Engineer: What is the target, and where does the binder sit on it?

Analyst: It is a TusA family sulfurtransferase from Photobacterium. The site is mostly helical, with a patch of proline and leucines bordered by charged residues, mainly arginines and lysines.

Engineer: The target sequence is: MEIPKLDLTDTRCPLALLMAKRTCRQLKAGQPLEIHICDTGSRKDIPRYLLNHGFQVHIQSDNPQLLVITVTRRL

The starting antibody Fv is: VH: QVQLQQSGPRLVRPSQTLSLTCAISGDSITNSDYFWSWIRQSPSRGLEWLGRTYYEDGWDNDYAVSVKSRITVNPDTSRNQFTLQLNSVTPEDTALYYCARDVFLGNLLVGDYWGQGTLVTVSS VL: QSALTQPASVSGSPGQSITISCTGTSSDVEDLDNVSWYQQHPDKAPKVLLYDVSKRASGVSSRFSGSKSGNTASLTISGLQAEDQADYHCSSYLSSFTEVFGGGTKLTVL

Backbone model:
Amino acid sequence: MEIPKLDLTDTRCPLALLMAKRTCRQLKAGQPLEIHICDTGSRKDIPRYLLNHGFQVHIQSDNPQLLVITVTRRL
Amino acid sequence: QVQLQQSGPRLVRPSQTLSLTCAISGDSITNSDYFWSWIRQSPSRGLEWLGRTYYEDGWDNDYAVSVKSRITVNPDTSRNQFTLQLNSVTPEDTALYYCARDVFLGNLLVGDYWGQGTLVTVSS
Amino acid sequence: QSALTQPASVSGSPGQSITISCTGTSSDVEDLDNVSWYQQHPDKAPKVLLYDVSKRASGVSSRFSGSKSGNTASLTISGLQAEDQADYHCSSYLSSFTEVFGGGTKLTVL
């Protein structure tokens, strides 16, 4: 099965972070989510929020135009 | 029609806790389309957003870094209201305090309905 | 200290156009695409005029327009009227949920 994707490439904070919070809150243990982020503020704030709120964050791609991360819940 | 009615003491002594209440009519505090904020205004610092509470399958809060260690914003669903508690106040906390309902316009939260304002003086 | 700088005051005569600036002080506001503008009359709460730089809130006159260039956003009021005399505040988001305001600009209609 494909990893679920949350596409935030056309969204900016604060809305982008709210959408990430909503989607990640629904994750079950071990369930991955891929998040795509463009906005400079969102690229900093979303990973920081998730790391501080019980999620693991792995960077899949990080270039000036696009950040792609994979998120899972911590145990 | 949505209305926000503020209440609370107007004089607080230094080192004590400032407590204000905002009662909501015409909408529900659990309406997930809206976010419930406290903002203050002083001549020296202008408008300062302090914090918010909102219902998103459970309650969440966001607080400004400048007051994060001293602030609590609490919802009360049974009374359809929310409160501001700001601990350990100093004269620098003297300001006109507003509550507001925030809504997303585009990507931004903006206050579309505001309370009447409460001038709180922190003084011995 | 605010990350957004506004002039303390501006003035204009009825019928003229005036512009109020809001300048970001660092890379934190480099892209001012999330600037909002509020109007505040004496003894009243602020009322949102513009969001996302140039979009008017519901019921706001087309005499109010917004733009940006570099790290400076601008509110322009055309056809200045006596009731436009008020304080004007810009705001932006520096982080996910941290809203910051400029120091405010008092507009005097001469």

Numbering is sequential along each chain, without an antibody scheme. How do the two meet?

Analyst: All structures and outcomes here are computed predictions, with no experimental test behind them. I label binder residues heavy or light. Heavy Phe104, light Tyr93 and light Phe97 cover the patch formed by target Pro14, Leu15, Leu17 and Leu18. Acids in CDR-H2 face target Lys21, Arg22 and Arg25, while heavy Asn107 and light Asp33 hold target Arg12.

Engineer: The first step is heavy p.Ser32Arg/heavy p.Gly58Glu/light p.Ser96Gly. How does it fare?

Analyst: It ranks better than the start, and all three swaps carry forward. Heavy Glu58 in CDR-H2 forms a salt bridge with target Arg25, where glycine had no lasting contact. Light Gly96 in CDR-L3 keeps a backbone hydrogen bond to target Asp45 but gives up serine's side-chain bond and its contact with target Leu17. Heavy Arg32 in CDR-H1 brings a like charge near target Arg22. The new bridge may outweigh those costs, though no swap is isolated.

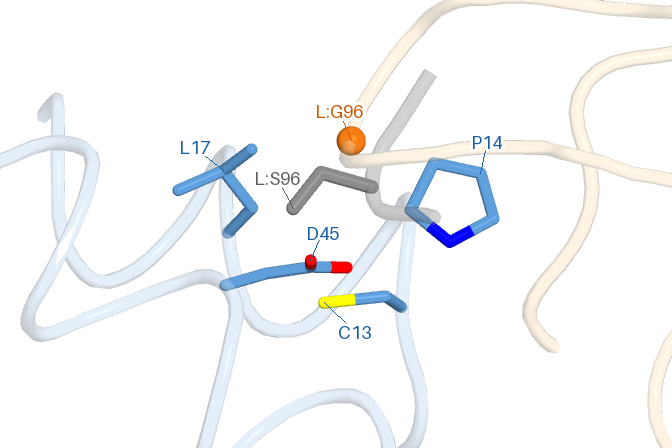
Light p.Ser96Gly near target Leu17 and Asp45, with the old side chain gray, the new one orange and target residues blue. Throughout, dashed lines are the polar contacts of just the one model drawn; the description keeps to bonds found in a majority of the models.

Engineer: What about heavy p.Glu56Arg/p.Phe104Leu?

Analyst: That ranks far worse than the best design so far and is dropped. Heavy Glu56 in CDR-H2 paired with target Arg22, and heavy Phe104 in CDR-H3 covered target Pro14, Leu15 and Leu18. The variant cannot be placed reliably, so charge repulsion and reduced hydrophobic cover are inferences from the old contacts alone.

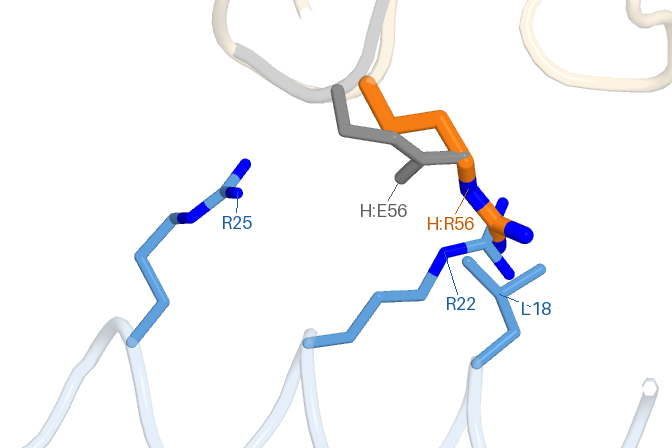
Heavy p.Glu56Arg, laid onto the earlier design's pose, beside target Leu18, Arg22 and Arg25.

Engineer: And heavy p.Asp60Tyr/light p.Tyr93Ser/light p.Phe97Thr?

Analyst: It is predicted to bind far more weakly, so none is kept. Heavy Asp60 in CDR-H2 bridged target Lys21 and Arg25. In CDR-L3, light Tyr93 lay against target Pro14, and light Phe97 against target Leu17 and Leu18. No trustworthy arrangement emerges afterward. Removing an acid and two rings probably strips away too much, but the blame cannot be divided.

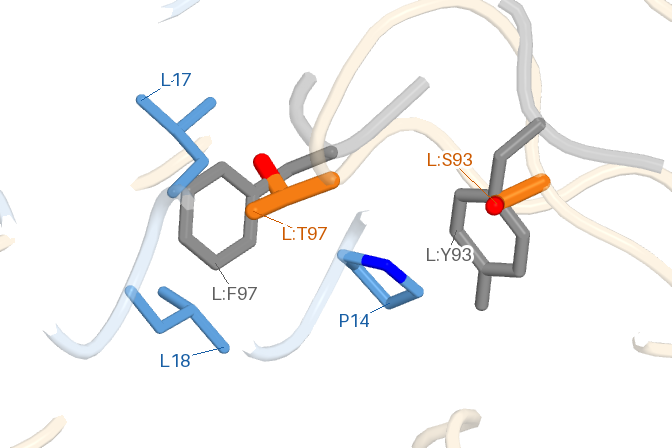
Light p.Tyr93Ser/p.Phe97Thr with target Pro14, Leu17 and Leu18.

Engineer: In CDR-H3, what does heavy p.Asn107Lys/p.Leu109Met do?

Analyst: The pair ranks worse and is set aside. Heavy Asn107 made hydrogen bonds to the backbone of target Arg12 and Leu15, whereas lysine only grazes target Pro14 and Leu15. Heavy position 109 hardly reaches target Pro14 with either side chain, so the lost bonds are the likelier cause.

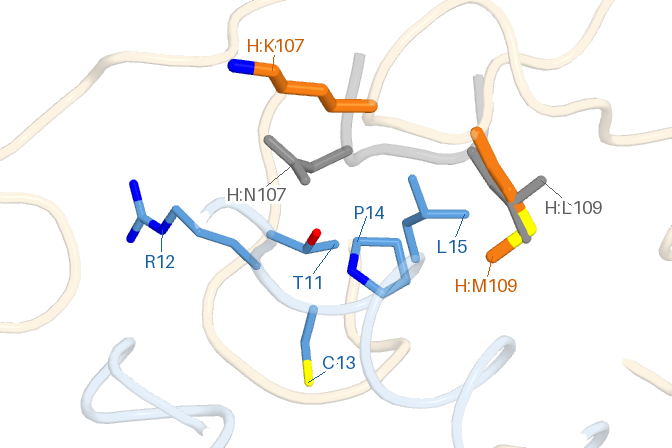
Heavy p.Asn107Lys/p.Leu109Met along target Thr11 through Leu15.

Engineer: How does heavy p.Glu56Ser/p.Glu58Tyr/p.Leu108Met compare?

Analyst: It ranks about level, and the best design so far stands. Two salt bridges go, but heavy Ser56 hydrogen-bonds to target Arg22 and heavy Tyr58 rests against target Arg25. Heavy position 108 in CDR-H3 stays marginal. Elsewhere, heavy Asn107 loses its bond to target Leu15, while gains include a bridge from heavy Asp62 to target Lys21. These exchanges may cancel out.

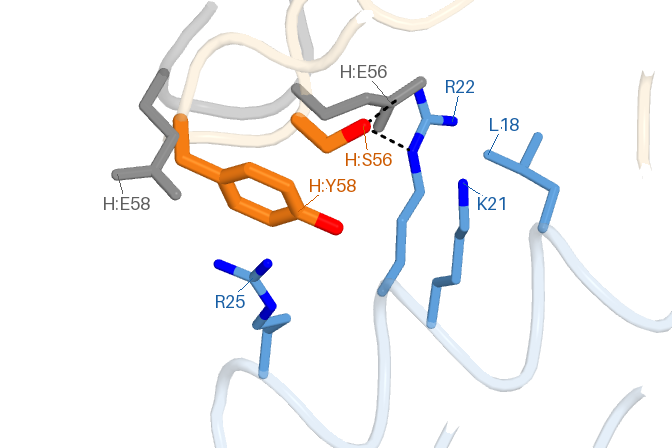
Heavy p.Glu56Ser/p.Glu58Tyr facing target Lys21, Arg22 and Arg25.

Engineer: What comes of heavy p.Glu56Asp/light p.Leu32Gln?

Analyst: It is predicted to bind more tightly and becomes the best design so far. The shorter heavy Asp56 preserves the bridge to target Arg22 and the backbone hydrogen bond to target Arg25. Light Gln32 in CDR-L1 brushes target Cys13 and Gly41, where leucine had no stable contact. Light Asp31 now pairs with target Lys44 and light Phe97 reaches target Lys21, though light Asp33 lies less snugly against target Arg12. That suggests a small resettling of the interface.

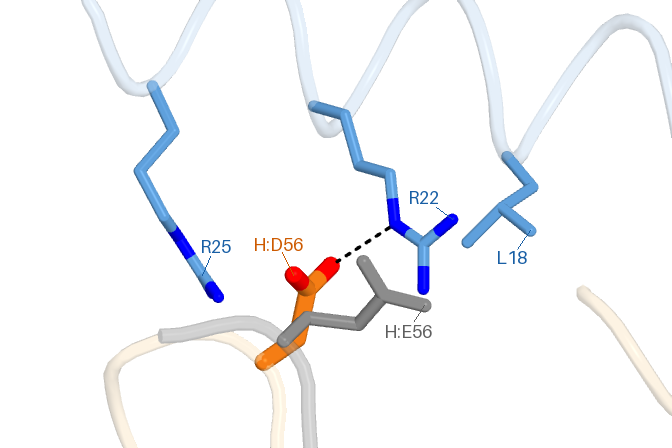
Heavy p.Glu56Asp with target Leu18, Arg22 and Arg25.

Engineer: Where does heavy p.Gly106Asp/heavy p.Leu108Ile/light p.Gln32Tyr land?

Analyst: Its rank is essentially unchanged, so it is not adopted. Both CDR-H3 positions remain at the fringe. Light Tyr32 lies against target Gly41 and Asp45, and light Asp52 gains a bridge to target Arg12. The contacts do not explain why these additions bring no benefit.

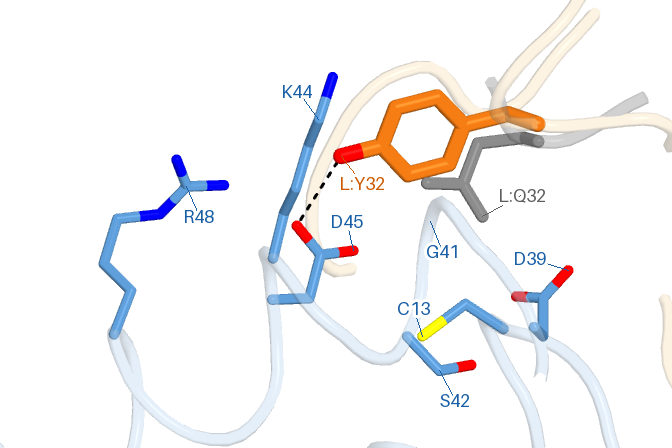
Light p.Gln32Tyr near target Cys13, Gly41 and Asp45.

Engineer: Heavy p.Arg32Ser/light p.Gln32Leu restores two starting residues. What happens?

Analyst: The design ranks worse, so arginine and glutamine stay. Heavy Ser32 keeps the backbone hydrogen bond to target Arg22 and removes the like charge, which ought to help. However, light Leu32 loses glutamine's faint contacts, and the bridge from light Asp31 to target Lys44 disappears. Either reversal could be responsible.

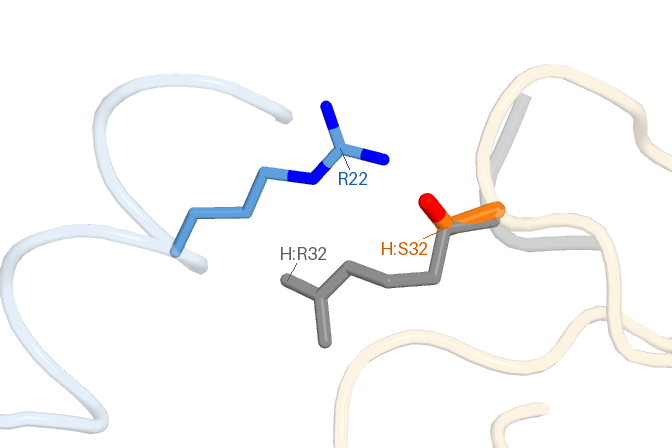
Heavy p.Arg32Ser beside target Arg22.

Engineer: And the step with heavy p.Asp56Val/light p.Tyr93Phe?

Analyst: This one is predicted to bind much more weakly and is discarded. Heavy Val56 still touches target Arg22 but cannot pair with its charge or, as serine could, offer a side-chain hydrogen bond. Light Phe93 keeps target Pro14 but loses target Cys13 and the hydrogen bond to target Asp45. The bridge to target Lys44 also goes. Charged target groups are probably left short of polar partners.

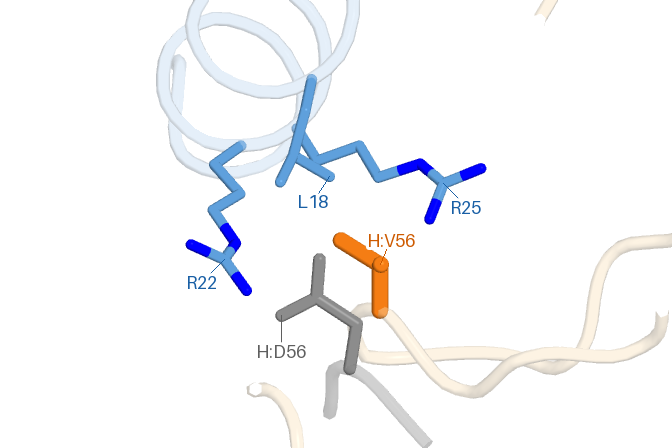
Heavy p.Asp56Val with target Leu18, Arg22 and Arg25.

Engineer: What is the result of heavy p.Asp33Asn/light p.Gln32Met?

Analyst: It ranks worse, and neither swap stays. Heavy position 33 in CDR-H1 has no persistent contact either way. Light Met32 loses glutamine's slight reach to the target, and the bridge to target Lys44 is absent again. Removing an acid might also reduce long-range attraction to this basic site, but the contacts settle little.

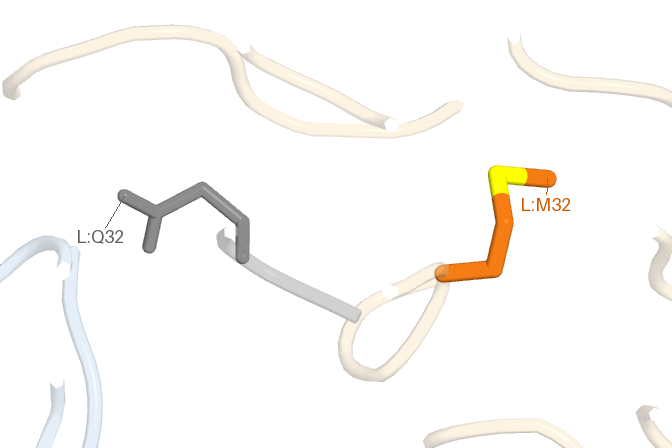
Light p.Gln32Met, with the old binder laid onto the new pose and no target residue close enough to draw.

Engineer: How about light p.Asn34Ser/p.Phe97Ala?

Analyst: The variant is predicted to bind more weakly and is left behind. Light Phe97 spanned target Pro14, Leu17, Leu18, Lys21 and Tyr49, while alanine merely skims target Leu17 and Asp45. Light position 34 in CDR-L1 grazes target Arg12 before and after. The missing ring is the likeliest cause, although the bridge to target Lys44 goes too.

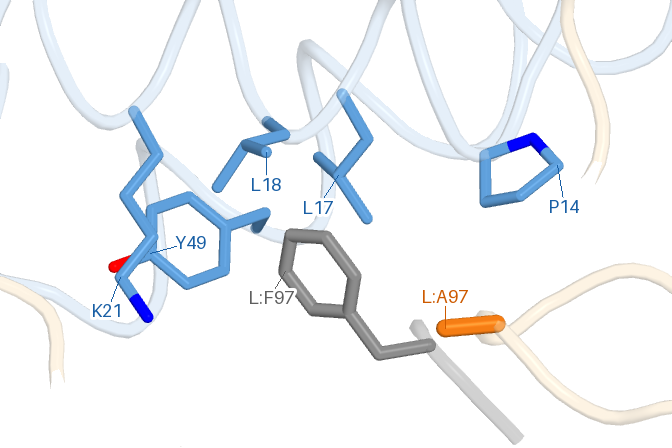
Light p.Phe97Ala among target Pro14, Leu17, Leu18, Lys21 and Tyr49.

Engineer: What do the predictions say for heavy p.Phe35Tyr/p.Leu108His?

Analyst: It ranks far worse and is not kept. Heavy Tyr35 in CDR-H1 retains target Leu18 and adds a hydrogen bond to target Arg22, while heavy His108 loses leucine's faint touch on target Pro14. Despite gains in CDR-L1, heavy Asn107 loses its backbone bond to target Leu15, and light Phe97 leaves target Lys21. Added polarity beside the hydrophobic patch may disturb the fit, though the contacts hardly explain so large a drop.

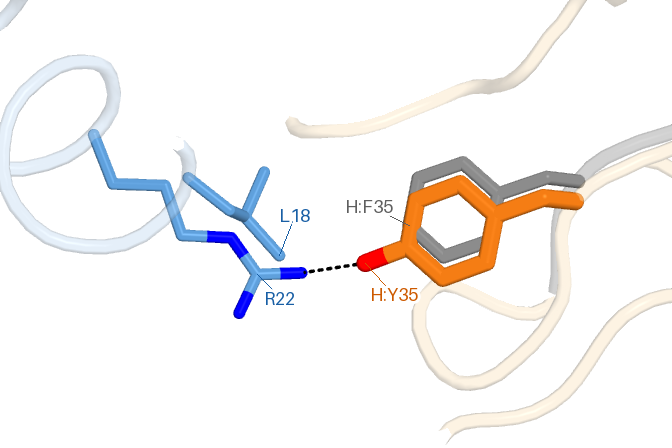
Heavy p.Phe35Tyr next to target Leu18 and Arg22.

Engineer: And heavy p.Asp56Glu/light p.Gln32Ile?

Analyst: That ranks worse, leaving the best design so far in place. Heavy Glu56 makes the same contacts as aspartate, but light Ile32 has no consistent hold on the target. Light Asp31 loses target Lys44, and light Phe97 loses target Lys21. Leucine, methionine and isoleucine at light position 32 all accompany setbacks, though always alongside another swap.

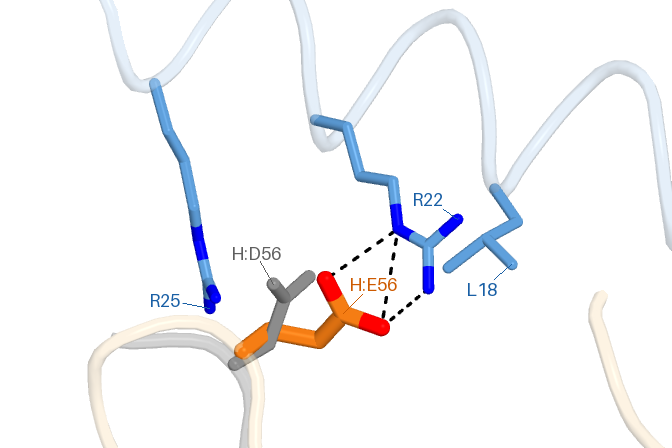
Heavy p.Asp56Glu facing target Leu18, Arg22 and Arg25.

Engineer: What does light p.Asp31Tyr/p.Leu94Ala give?

Analyst: It is predicted to bind more tightly, and both swaps carry forward. Light Tyr31 in CDR-L1 gives up the bridge to target Lys44 without finding another partner, and light position 94 in CDR-L3 has no lasting contact in either form. The contacts leave the gain unexplained, but it cautions against blaming earlier setbacks on that bridge alone.

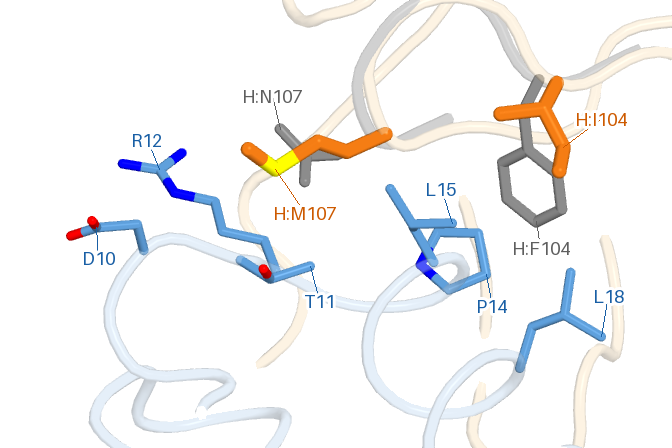
Heavy p.Phe104Ile/p.Asn107Met with target Thr11, Arg12, Pro14, Leu15 and Leu18.

Engineer: The step just before that one, made without those two light swaps, is heavy p.Phe104Ile/p.Asn107Met. How does it fare?

Analyst: It ranks worse than its parent and is dropped. Heavy Ile104 keeps target Leu15 but loses target Pro14 and Leu18. Heavy Met107 lies along target Thr11, Arg12 and Leu15, yet lacks asparagine's hydrogen bond to the target Arg12 backbone. Either loss could matter. That same parent then receives light p.Asp31Tyr/p.Leu94Ala.

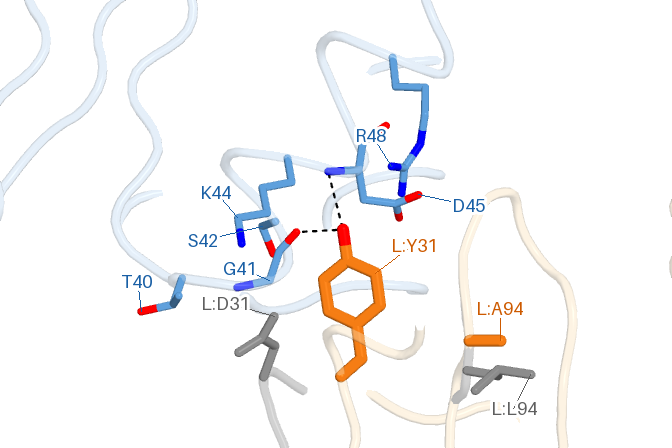
Light p.Asp31Tyr/p.Leu94Ala with target Gly41, Lys44, Asp45 and Arg48.

Engineer: From there, how does heavy p.Leu108Ser/light p.Tyr31Asp do?

Analyst: It ranks about the same and is not adopted. Light Asp31 regains target Lys44 and bonds backbone to backbone with target Gly41, while heavy Ser108 stays peripheral. Light Asp28 gains a bridge to target Arg48, but light Asp33 and Asn34 loosen their hold on target Arg12. The trades appear to balance.

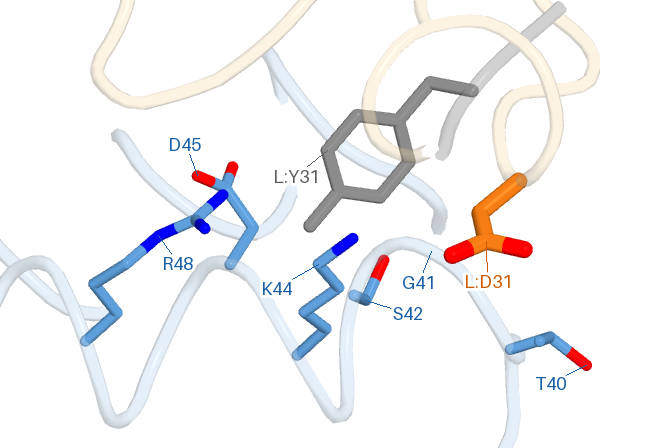
Light p.Tyr31Asp near target Gly41, Lys44 and Arg48.

Engineer: Which design is best overall?

Analyst: The one carrying heavy p.Ser32Arg/p.Glu56Asp/p.Gly58Glu and light p.Asp31Tyr/p.Leu32Gln/p.Leu94Ala/p.Ser96Gly. It ranks far better than the start, with a confidently predicted interface. Its sequence is: VH: QVQLQQSGPRLVRPSQTLSLTCAISGDSITNRDYFWSWIRQSPSRGLEWLGRTYYDDEWDNDYAVSVKSRITVNPDTSRNQFTLQLNSVTPEDTALYYCARDVFLGNLLVGDYWGQGTLVTVSS VL: QSALTQPASVSGSPGQSITISCTGTSSDVEYQDNVSWYQQHPDKAPKVLLYDVSKRASGVSSRFSGSKSGNTASLTISGLQAEDQADYHCSSYASGFTEVFGGGTKLTVL

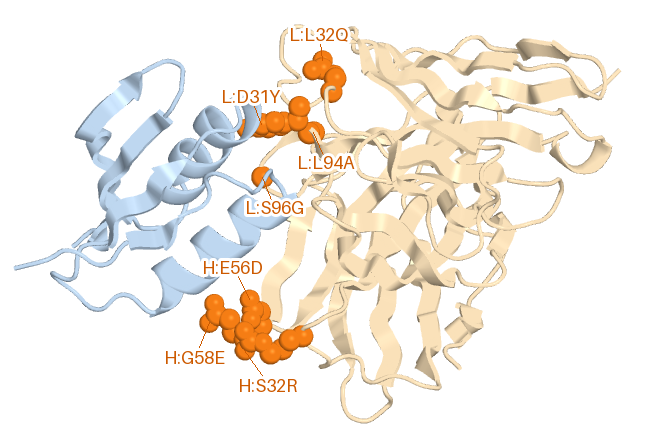
The whole final complex, with the target pale blue, the binder pale orange and side chains that differ from the start as orange spheres.

Engineer: So what does this target want from a binder?

Analyst: The predictions favor broad aromatic side chains at heavy 104 and light 97 over the proline and leucine patch, with heavy Phe35 beside target Leu18. They favor light Tyr93, which offers both a ring and a hydrogen bond to target Asp45, and heavy Asn107 against the target backbone. Acids at heavy 56, 58 and 60 suit target Lys21, Arg22 and Arg25, although heavy Ser56 and Tyr58 together are tolerated. The bridge to target Lys44 looks optional.

Because swaps come in groups, the cautions are inferences. The predictions argue against shrinking the central rings, putting arginine or valine at heavy 56, replacing heavy Asn107, using aliphatic side chains at light 32, and combining heavy Tyr35 with heavy His108.